# Reading the interface of a gluconokinase minibinder

The target is gluconokinase from Pseudomonadota: MIMGVAGCGKSTIGAALSAATGLHYRDGDDLHPEENVRKMSSGIPLNDEDRAPWLALVGQELAHAEDGYMVGCSALKRKYRDQIRTAAREEIAFLHLSGARAVITERMSERTRHFMPTSLIDSQFAALEPLDVDEQGTVIDINQPIEAIVDTLSAYIKGHGS

The starting design is a 78-residue minibinder: SYLERLVAGLPQEQQENLMEIFMFFDHRFQKVRAEMERRRREGDLSEEEAAEYERRMDEIVEKSNAIMARRILEYAAQ

Computed backbone of the complex, before any changes:
Amino acid sequence: MIMGVAGCGKSTIGAALSAATGLHYRDGDDLHPEENVRKMSSGIPLNDEDRAPWLALVGQELAHAEDGYMVGCSALKRKYRDQIRTAAREEIAFLHLSGARAVITERMSERTRHFMPTSLIDSQFAALEPLDVDEQGTVIDINQPIEAIVDTLSAYIKGHGS
Amino acid sequence: SYLERLVAGLPQEQQENLMEIFMFFDHRFQKVRAEMERRRREGDLSEEEAAEYERRMDEIVEKSNAIMARRILEYAAQ
Repeated sequence: MIMGVAGCGKSTIGAALSAATGLHYRDGDDLHPEENVRKMSSGIPLNDEDRAPWLALVGQELAHAEDGYMVGCSALKRKYRDQIRTAAREEIAFLHLSGARAVITERMSERTRHFMPTSLIDSQFAALEPLDVDEQGTVIDINQPIEAIVDTLSAYIKGHGS
Repeated sequence: SYLERLVAGLPQEQQENLMEIFMFFDHRFQKVRAEMERRRREGDLSEEEAAEYERRMDEIVEKSNAIMARRILEYAAQ
């Protein structure tokens, strides 16, 4: 499972890891039930009741047993990660793509055309609950060449993906 | 800047809600752009088709900005 705040590079890294490992990559935002999509498209935020079926679908996607599977999802809070694990019914490794606020801010500013108050980036860091010691996974700094990130995470997956 | 100051004063949960909505529209925007760029690389994109992709992207931006502004003002009025 690839996680991190918005702008950390989940899709870019996920695609590169997929190419390097042969594992399939899916964007977790594409797994939202139609009801959630309708709410967000009208500007209505989701609550935890809305998120529960979505997080279950994320966990189920990860449970594609025979070929291995990666899903990209912010998964910032422990309770969301726990719901994903429960739905997957097996151990899930979380790969936290970690970056400094300044790096994330610059990346988001460069890629978006629409209005984004910068305090929203702060809210992402405030919401982030780092991986606990009892959670399987690893943290990697995004402020390095993509090849180095991919090499490190590929090695981690090989050591923990069986 | 006025909307930016309003957002900075909102409770954490409301800022998280706004970010979630923003990212929904950004995801849709990025998908349209990625498809346009893929077709351009493959030489399978006419000038008229490219203009249609740009129109779709502009529409997403306008909708995102309008919805974000409305929601920010609603939160600030509570």

The binder's second helix lies between two stretches of the target. One runs from Val37 to Leu46. The other runs from Met108 to Ala127 and includes a loop bearing Arg113, His114, Phe115 and Met116. The target's acidic Asp27, Asp29 and Asp30 also line the site, and the binder's first and third helices add contacts on the flanks.

All structures and binding outcomes here are computer predictions, not measurements. Each variant is built on the current lead, the best design so far, and compared with it. Replacements always refer to the binder.

## 1. p.Glu4His/p.Gln15Leu/p.Phe24His/p.Val61Ala

In the starting design, Glu4 rests on target Phe115 and Pro117, Gln15 grazes Ser119, Leu120 and Ser123, Phe24 lies against Val37, Met40 and Ser41, and Val61 meets His114. What happens when all four change?

The combination is predicted to boost binding and becomes the current lead. His4 and Ala61 keep their predecessors' partners, Leu15 settles against target Ser123, and His24 retains the ring's packing while hydrogen bonding to Ser41, including its backbone. Better packing or new polar contacts could be responsible, but no single replacement can take the credit.

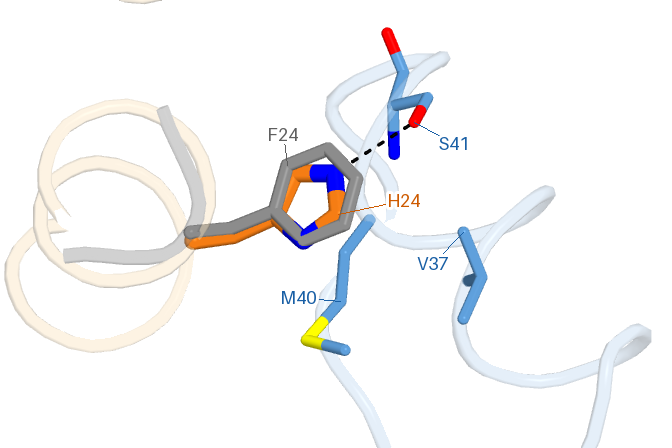
Binder p.Phe24His beside target Val37, Met40 and Ser41, with the old side chain gray, the new one orange and target residues blue. Here and below, any dashes link polar atoms that lie close in one sampled model; the text counts only contacts that most of the models share.

## 2. p.His24Arg

His24 packs against target Val37, Met40 and Ser41 and hydrogen bonds to the serine. How does arginine compare?

It is predicted to diminish binding, so His24 stays. Arg24 forms a salt bridge with target Asp29 but leaves Ser41, and binder Ile21 loses Met40. A compact ring probably fits this partly nonpolar patch better than a long, charged chain.

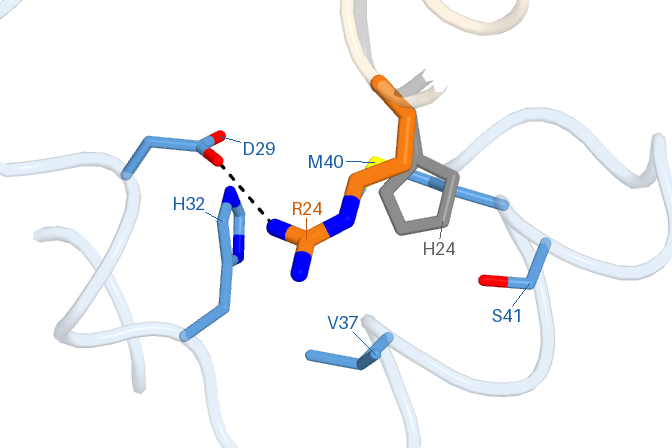
Binder p.His24Arg with target Asp29, His32, Val37, Met40 and Ser41.

## 3. p.Asn65Asp

Asn65 touches target His114 and hydrogen bonds to the backbone of Phe115. Does a negative charge matter here?

Predicted binding is essentially unchanged, and the current lead stands. Asp65 preserves both interactions, although binder His27 loses its hydrogen bond to target Asp27. The two side chains have similar shapes and both accept hydrogen bonds, which may make them interchangeable.

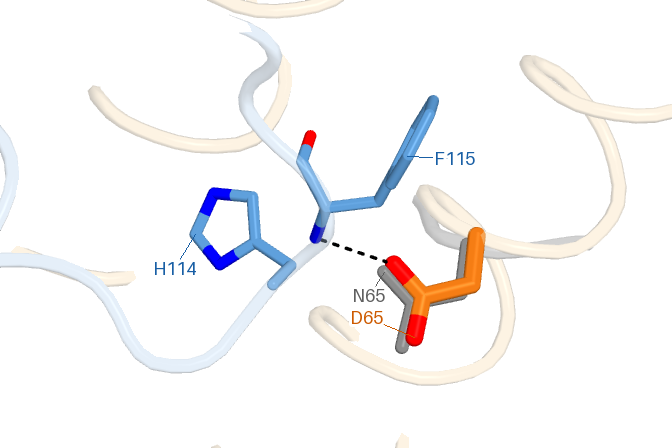
Binder p.Asn65Asp with target His114 and Phe115.

## 4. p.Arg71Met

Arg71, on the third helix, hydrogen bonds to the backbone of target Gly43. What follows from a nonpolar replacement?

Methionine is predicted to boost binding, and this variant becomes the current lead. Met71 packs against Gly43, while binder Ile21 slips off Ile44. Glycine leaves its backbone exposed, and a flexible, uncharged side chain may cover it without the cost of stripping water from an arginine.

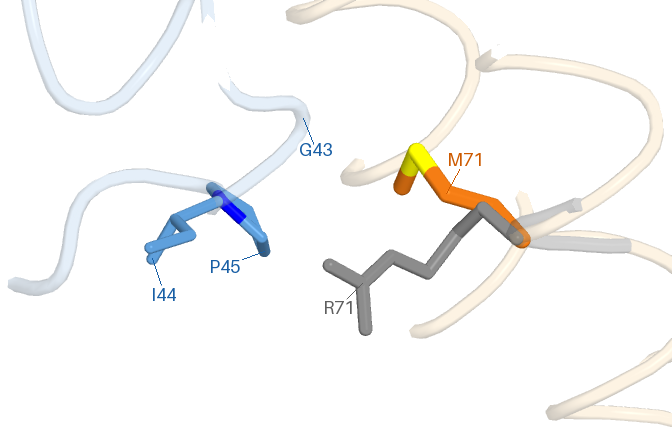
Binder p.Arg71Met with target Gly43, Ile44 and Pro45.

## 5. p.Met57Leu

Met57 only brushes target Arg113. What does a branched side chain do in its place?

The prediction hardly moves, and Met57 is retained. Leu57 does pack against Arg113, but a nonpolar touch on a flexible, charged residue is probably worth little.

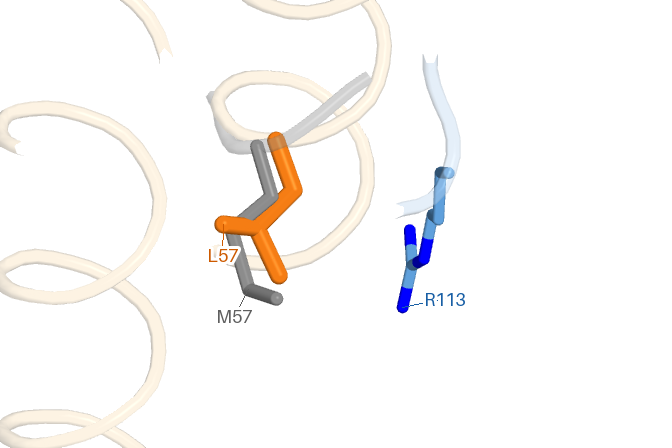
Binder p.Met57Leu with target Arg113.

## 6. p.Leu3Phe/p.His4Tyr/p.Glu16Gln/p.Gln30Phe

Leu3 and His4 cover target Phe115, with His4 also reaching Pro117. Glu16 pairs with target Lys77 and touches Ala127, and Gln30 hydrogen bonds to the backbone of Arg111. What is the net effect of three new aromatic side chains and a neutralized acid?

Modelled binding stays about level, so none is adopted. Phe3 and Tyr4 keep the same partners, Gln16 touches target Ser123 and Ala127, and Phe30 lies on Arg111. The salt bridge disappears, as do the hydrogen bonds from binder positions 12, 30 and 33. Added packing may offset these losses, or the lost bonds may contribute little.

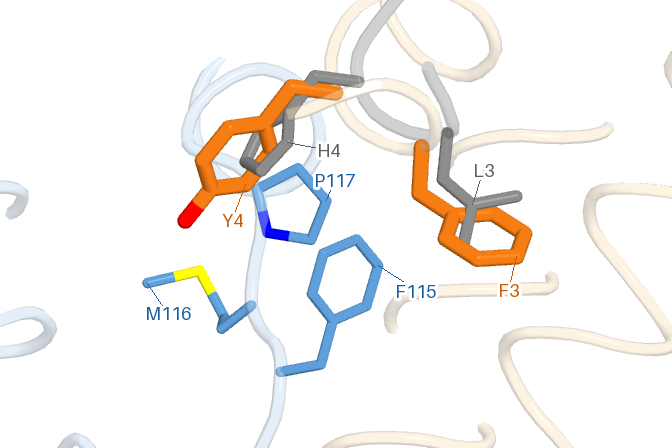
Binder p.His4Tyr/p.Leu3Phe with target Phe115, Met116 and Pro117.

## 7. p.Gln12Phe/p.Met19Tyr/p.Phe25Asn/p.Ala61Lys

Gln12 packs on target Ser123 and hydrogen bonds to its backbone. Met19 sits against target Leu120 and Gln124, Phe25 against Ser41, and Ala61 against His114. How does this set of replacements fare?

It is predicted to diminish binding sharply and is discarded. Phe12 touches target Ser123 and Ala126 without the hydrogen bond, and Tyr19 extends to Ala6 and Met116. Asn25 only skims Met40 and Ser41, and Lys61 has no stable partner. Binder Glu16 also loses its salt bridge, and Leu3 its contact with Phe115. Crowding at position 19 and lost packing at 25 and 61 are plausible causes, but they cannot be separated.

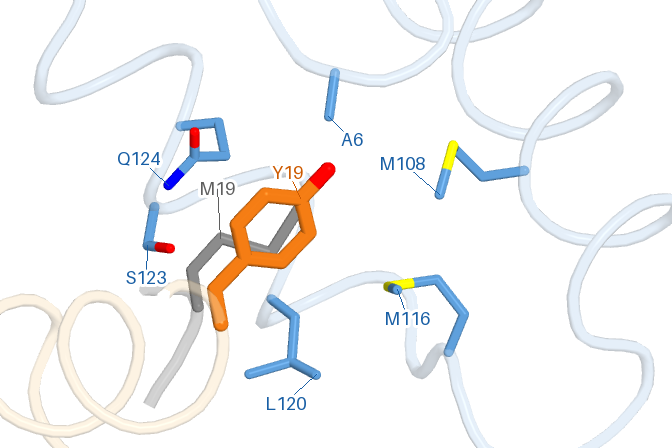
Binder p.Met19Tyr with target Ala6, Met108, Met116, Leu120, Ser123 and Gln124.

## 8. p.Glu59Ala

Glu59, on the third helix, has no lasting contact with the target. Does removing its charge have an effect?

Predicted binding is much the same, and Glu59 remains. Ala59 has no target partner either, consistent with a position outside the interface.

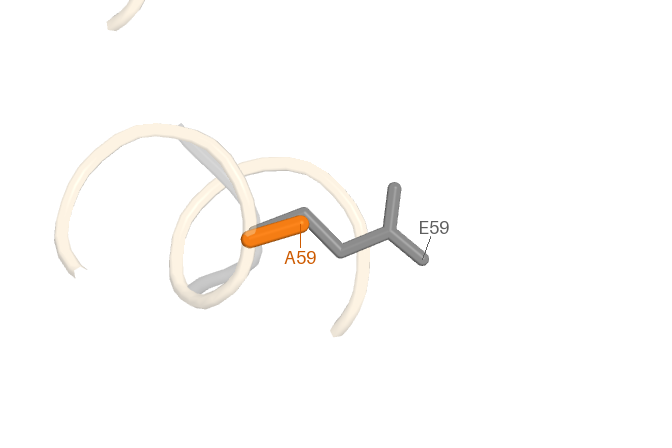
Binder p.Glu59Ala, with no target residue close enough to draw.

## 9. p.His4Ala/p.Asn17Glu/p.Phe22His/p.Asn65Asp

His4 touches target Phe115 and Pro117, and Asn17 touches Pro45. Phe22 nestles among target Met108, Thr112, His114, Phe115 and Met116, while Asn65 meets His114 and the Phe115 backbone. What comes of changing them together?

The variant is expected to bind about as well as the current lead, which stays. Ala4 barely reaches its partners, whereas Glu17 and Asp65 keep theirs. His22 packs on target His114 and Met116 and hydrogen bonds to the Phe115 backbone, perhaps making up for the smaller ring's reduced packing.

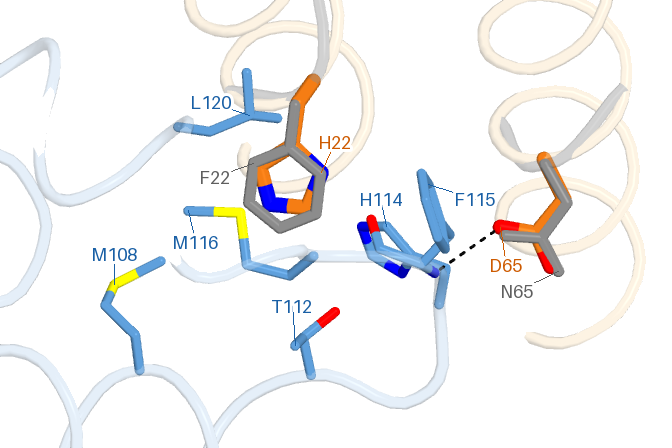
Binder p.Phe22His/p.Asn65Asp with target Met108, Thr112, His114, Phe115, Met116 and Leu120.

## 10. p.Val7Trp/p.His27Lys/p.Arg28Val/p.Lys63Asn

Val7 rests on target Pro117. Binder His27 hydrogen bonds to target Asp27 and Asp30 and packs against Asp27 and Asp29. Arg28 grazes target Val37 and Ser41, and Lys63 grazes Ser41. Which way does this combination move the prediction?

It is predicted to diminish binding and is set aside. Lys27 forms salt bridges with target Asp27 and Asp29, and Trp7 spreads over Phe115, Pro117 and Leu120, while Val28 and Asn63 have no steady partners. Meanwhile, binder Leu3 loses Phe115, His4 loses Pro117 and Leu18 loses Leu120. The bulky tryptophan may displace its neighbors, though any of the four replacements could contribute.

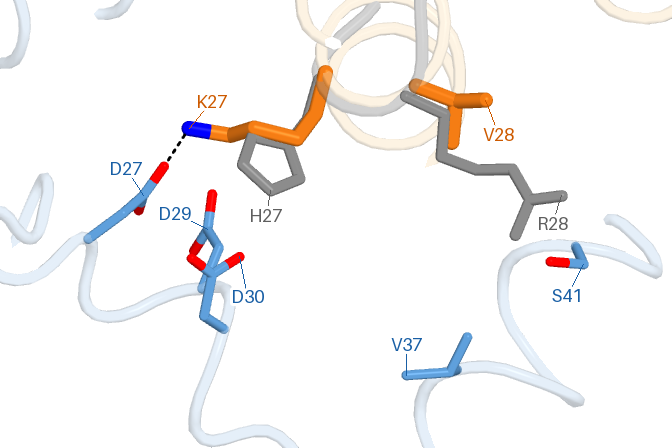
Binder p.His27Lys/p.Arg28Val with target Asp27, Asp29, Asp30, Val37 and Ser41.

## 11. p.Val7Ala

Val7 touches target Pro117. What if it shrinks to alanine?

Computed binding shows no real change, and the valine stays. Ala7 still reaches Pro117, while binder Leu15 picks up Ser119 and Leu120, and Ile67 picks up Gly43. A small nonpolar group appears sufficient here.

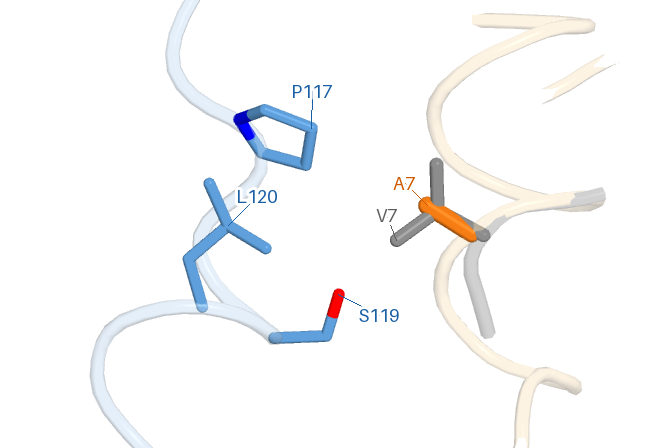
Binder p.Val7Ala with target Pro117, Ser119 and Leu120.

## 12. p.Ser64Arg

Ser64 lies against target His114. How is a long, basic side chain received?

The predicted effect is neutral, so Ser64 is kept. Arg64 makes only glancing contact with His114. Binder Val7 and Leu15 gain target Leu120, while Leu3 loses Phe115 and Phe22 loses Met108. The arginine can probably turn toward solvent, with the other shifts roughly balancing.

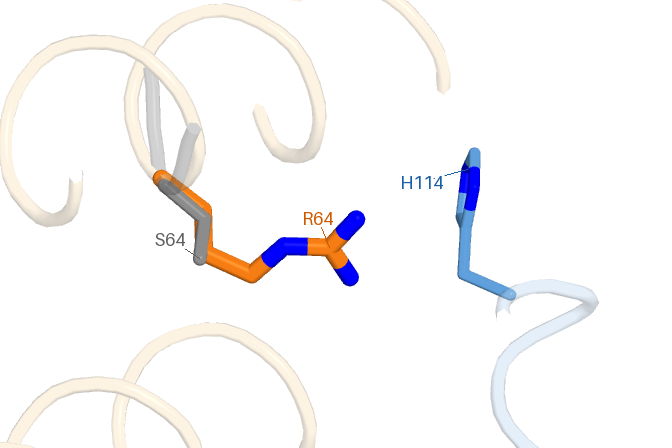
Binder p.Ser64Arg with target His114.

## 13. p.His24Phe

His24 packs on target Val37, Met40 and Ser41 and hydrogen bonds to Ser41. What does restoring the original phenylalanine do?

It leaves predicted binding about where it was, and His24 remains. Phe24 covers the same residues without hydrogen bonds. Ring packing therefore seems to be what matters, which fits the result with arginine and suggests that variant 1 owed its gain mainly to its other replacements.

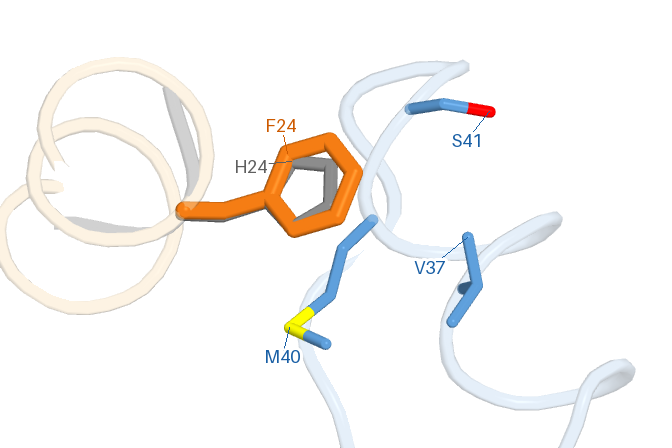
Binder p.His24Phe with target Val37, Met40 and Ser41.

## 14. p.Leu3Met/p.Glu20Asn/p.His27Asn/p.Phe29Tyr

Leu3 touches target Phe115. Glu20 packs on target Met40 and Leu46, hydrogen bonds to the Leu46 backbone and pairs with Arg51. His27 sits among the target's aspartates, and Phe29 lies on Arg113 and His114. How much do these identities matter?

Together the replacements make little difference to modelled binding, and none is carried forward. Met3 keeps Phe115, Asn20 keeps only the backbone hydrogen bond, Asn27 bonds to target Asp29, and Tyr29 keeps His114. The Arg51 salt bridge thus looks dispensable in this setting, although a new one between binder Lys31 and target Asp27 may compensate.

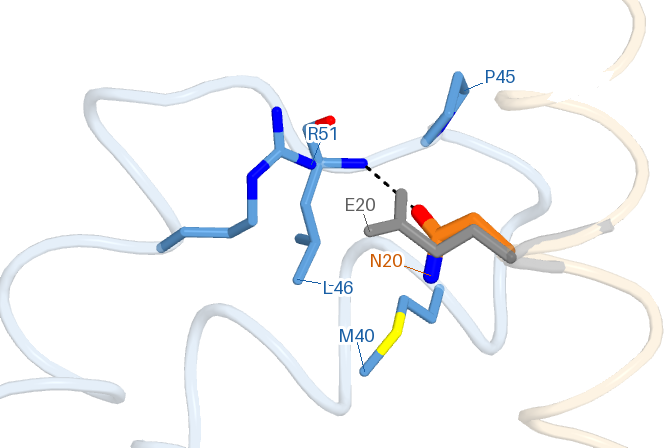
Binder p.Glu20Asn with target Met40, Pro45, Leu46 and Arg51.

## 15. p.Met23Leu/p.His24Phe/p.Phe25Gln/p.Ser64Leu

Met23 touches target Ala6, His24 lies on Val37, Met40 and Ser41, Phe25 adjoins Ser41, and Ser64 meets His114. What results from replacing all four?

The set is predicted to diminish binding, leaving the current lead in place. Leu23, Phe24 and Leu64 keep their packing partners, but Gln25 barely reaches target Met40 and Ser41, and binder Phe22 loses Met108 and Phe115. Since p.His24Phe alone is neutral, suspicion falls on the others. Variant 7 also made position 25 polar, which hints that its ring matters without proving it.

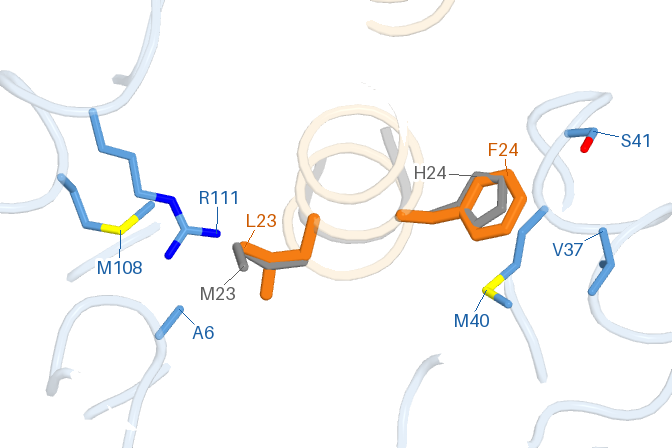
Binder p.His24Phe/p.Met23Leu with target Ala6, Val37, Met40, Ser41, Met108 and Arg111.

## 16. p.Ser64Glu

Ser64 packs against target His114. How does an acidic replacement behave?

Binding is predicted to hold steady, and the serine stays. Glu64 hardly touches His114, and contacts elsewhere shift much as they did with arginine, though binder Phe22 also loses His114. Tolerance of either charge suggests that position 64 contributes little.

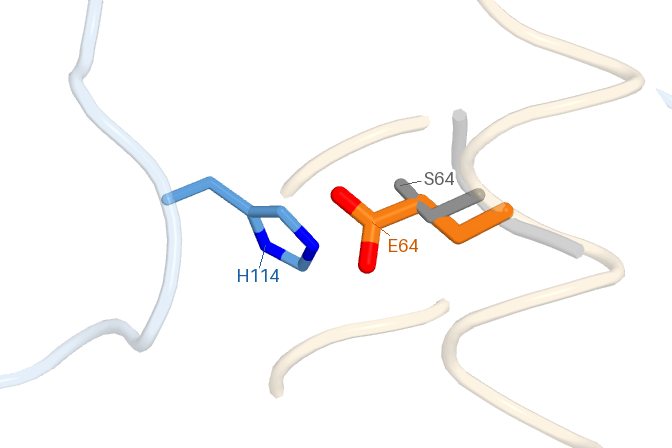
Binder p.Ser64Glu with target His114.

## 17. p.His4Glu/p.Phe22Trp/p.Asn65Asp/p.Ile67Val

His4 covers target Phe115 and Pro117, and Phe22 sits among Met108, Thr112 and His114 to Met116. Asn65 meets target His114 and the Phe115 backbone, and Ile67 skims Ser41 to Gly43. What does this combination do?

It comes out about even in predicted binding and is not adopted. Glu4 keeps only Phe115, while Asp65 and Val67 behave like their predecessors. Trp22 retains most of the phenylalanine's packing and, like histidine, hydrogen bonds to the target's Phe115 backbone. This pocket seems to accept rings of several sizes, although both alternatives came with other replacements.

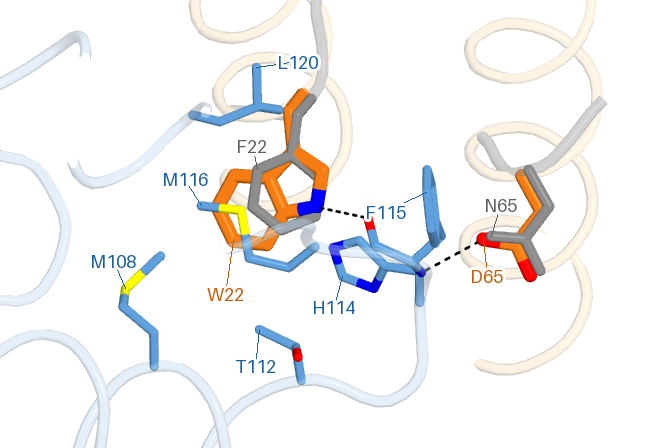
Binder p.Phe22Trp/p.Asn65Asp with target Met108, Thr112, His114, Phe115, Met116 and Leu120.

## 18. p.Asp58Arg

Asp58 forms a salt bridge with target Arg113. What happens when its charge is reversed?

The prediction is nearly unaffected, and Asp58 stays. Arg58 finds no stable partner, and binder Arg33 loses its hydrogen bond to the Arg111 backbone. The salt bridge is probably exposed and worth little, and binder Glu54 is still there to pair with Arg113.

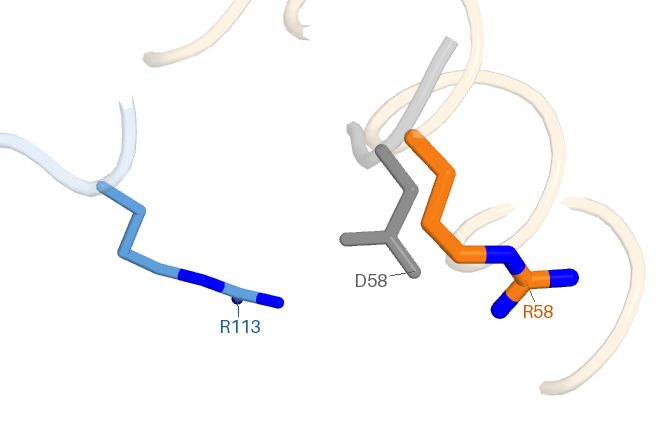
Binder p.Asp58Arg with target Arg113.

## 19. p.Leu15Phe

Leu15 packs against target Ser123. How does a larger hydrophobic side chain compare?

Phenylalanine is predicted to diminish binding, so Leu15 is kept. Phe15 touches both Ser119 and Ser123, so lost contacts do not explain the result. A rigid ring may simply fit poorly against these small polar residues on the target helix.

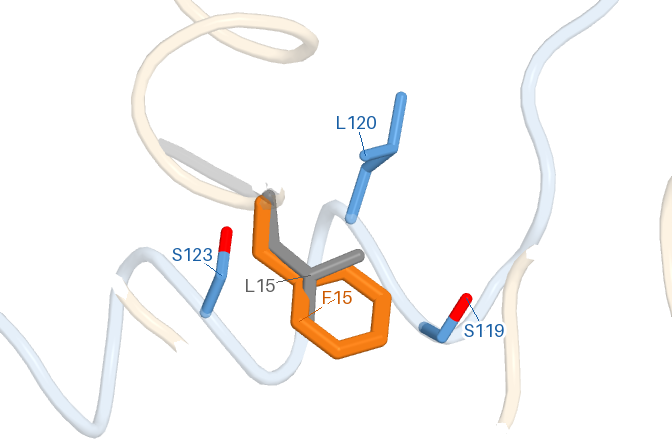
Binder p.Leu15Phe with target Ser119, Leu120 and Ser123.

## The final design and what the target favors

The best design is variant 4, which carries p.Glu4His/p.Gln15Leu/p.Phe24His/p.Val61Ala/p.Arg71Met. It has a confidently modelled interface and is predicted to bind far better than the starting design.

Its sequence is: SYLHRLVAGLPQEQLENLMEIFMHFDHRFQKVRAEMERRRREGDLSEEEAAEYERRMDEIAEKSNAIMARMILEYAAQ

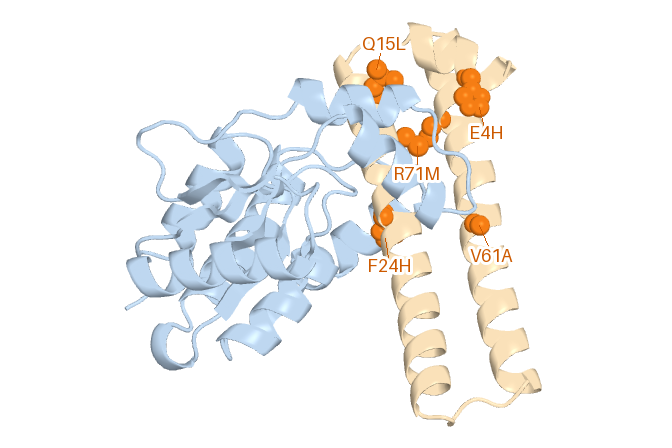
The final complex, with the target pale blue, the binder pale orange and side chains that differ from the start shown as orange spheres.

The predictions favor an interface carried by the binder's second helix. Position 22 suits an aromatic ring against the target's Met108 to Met116 stretch, and position 24 suits histidine or phenylalanine against Val37, Met40 and Ser41. At position 15, leucine is preferred to phenylalanine beside target Ser123. Methionine at 19, against target Leu120, and phenylalanine at 25, against Ser41, look worth preserving, though that evidence comes from combined replacements.

On the flanks, the predictions favor methionine over arginine at binder position 71, facing target Gly43, the only gain traced to a single replacement. Small nonpolar residues suit position 7, against target Pro117, and alanine serves at 61, against His114. Asparagine or aspartate at 65 maintains the hydrogen bond to the Phe115 backbone. Binder positions 57, 58, 59 and 64 tolerate the changes tried.

The replacements to avoid are arginine at 24 and phenylalanine at 15, with caution also about polar residues at 25, lysine at 61 and bulky rings at 7, 12 and 19. Salt bridges are a poor guide here, since several can be lost at little predicted cost and adding them does not ensure a gain. The predictions instead favor side chains sized to lie closely against the target without displacing their neighbors.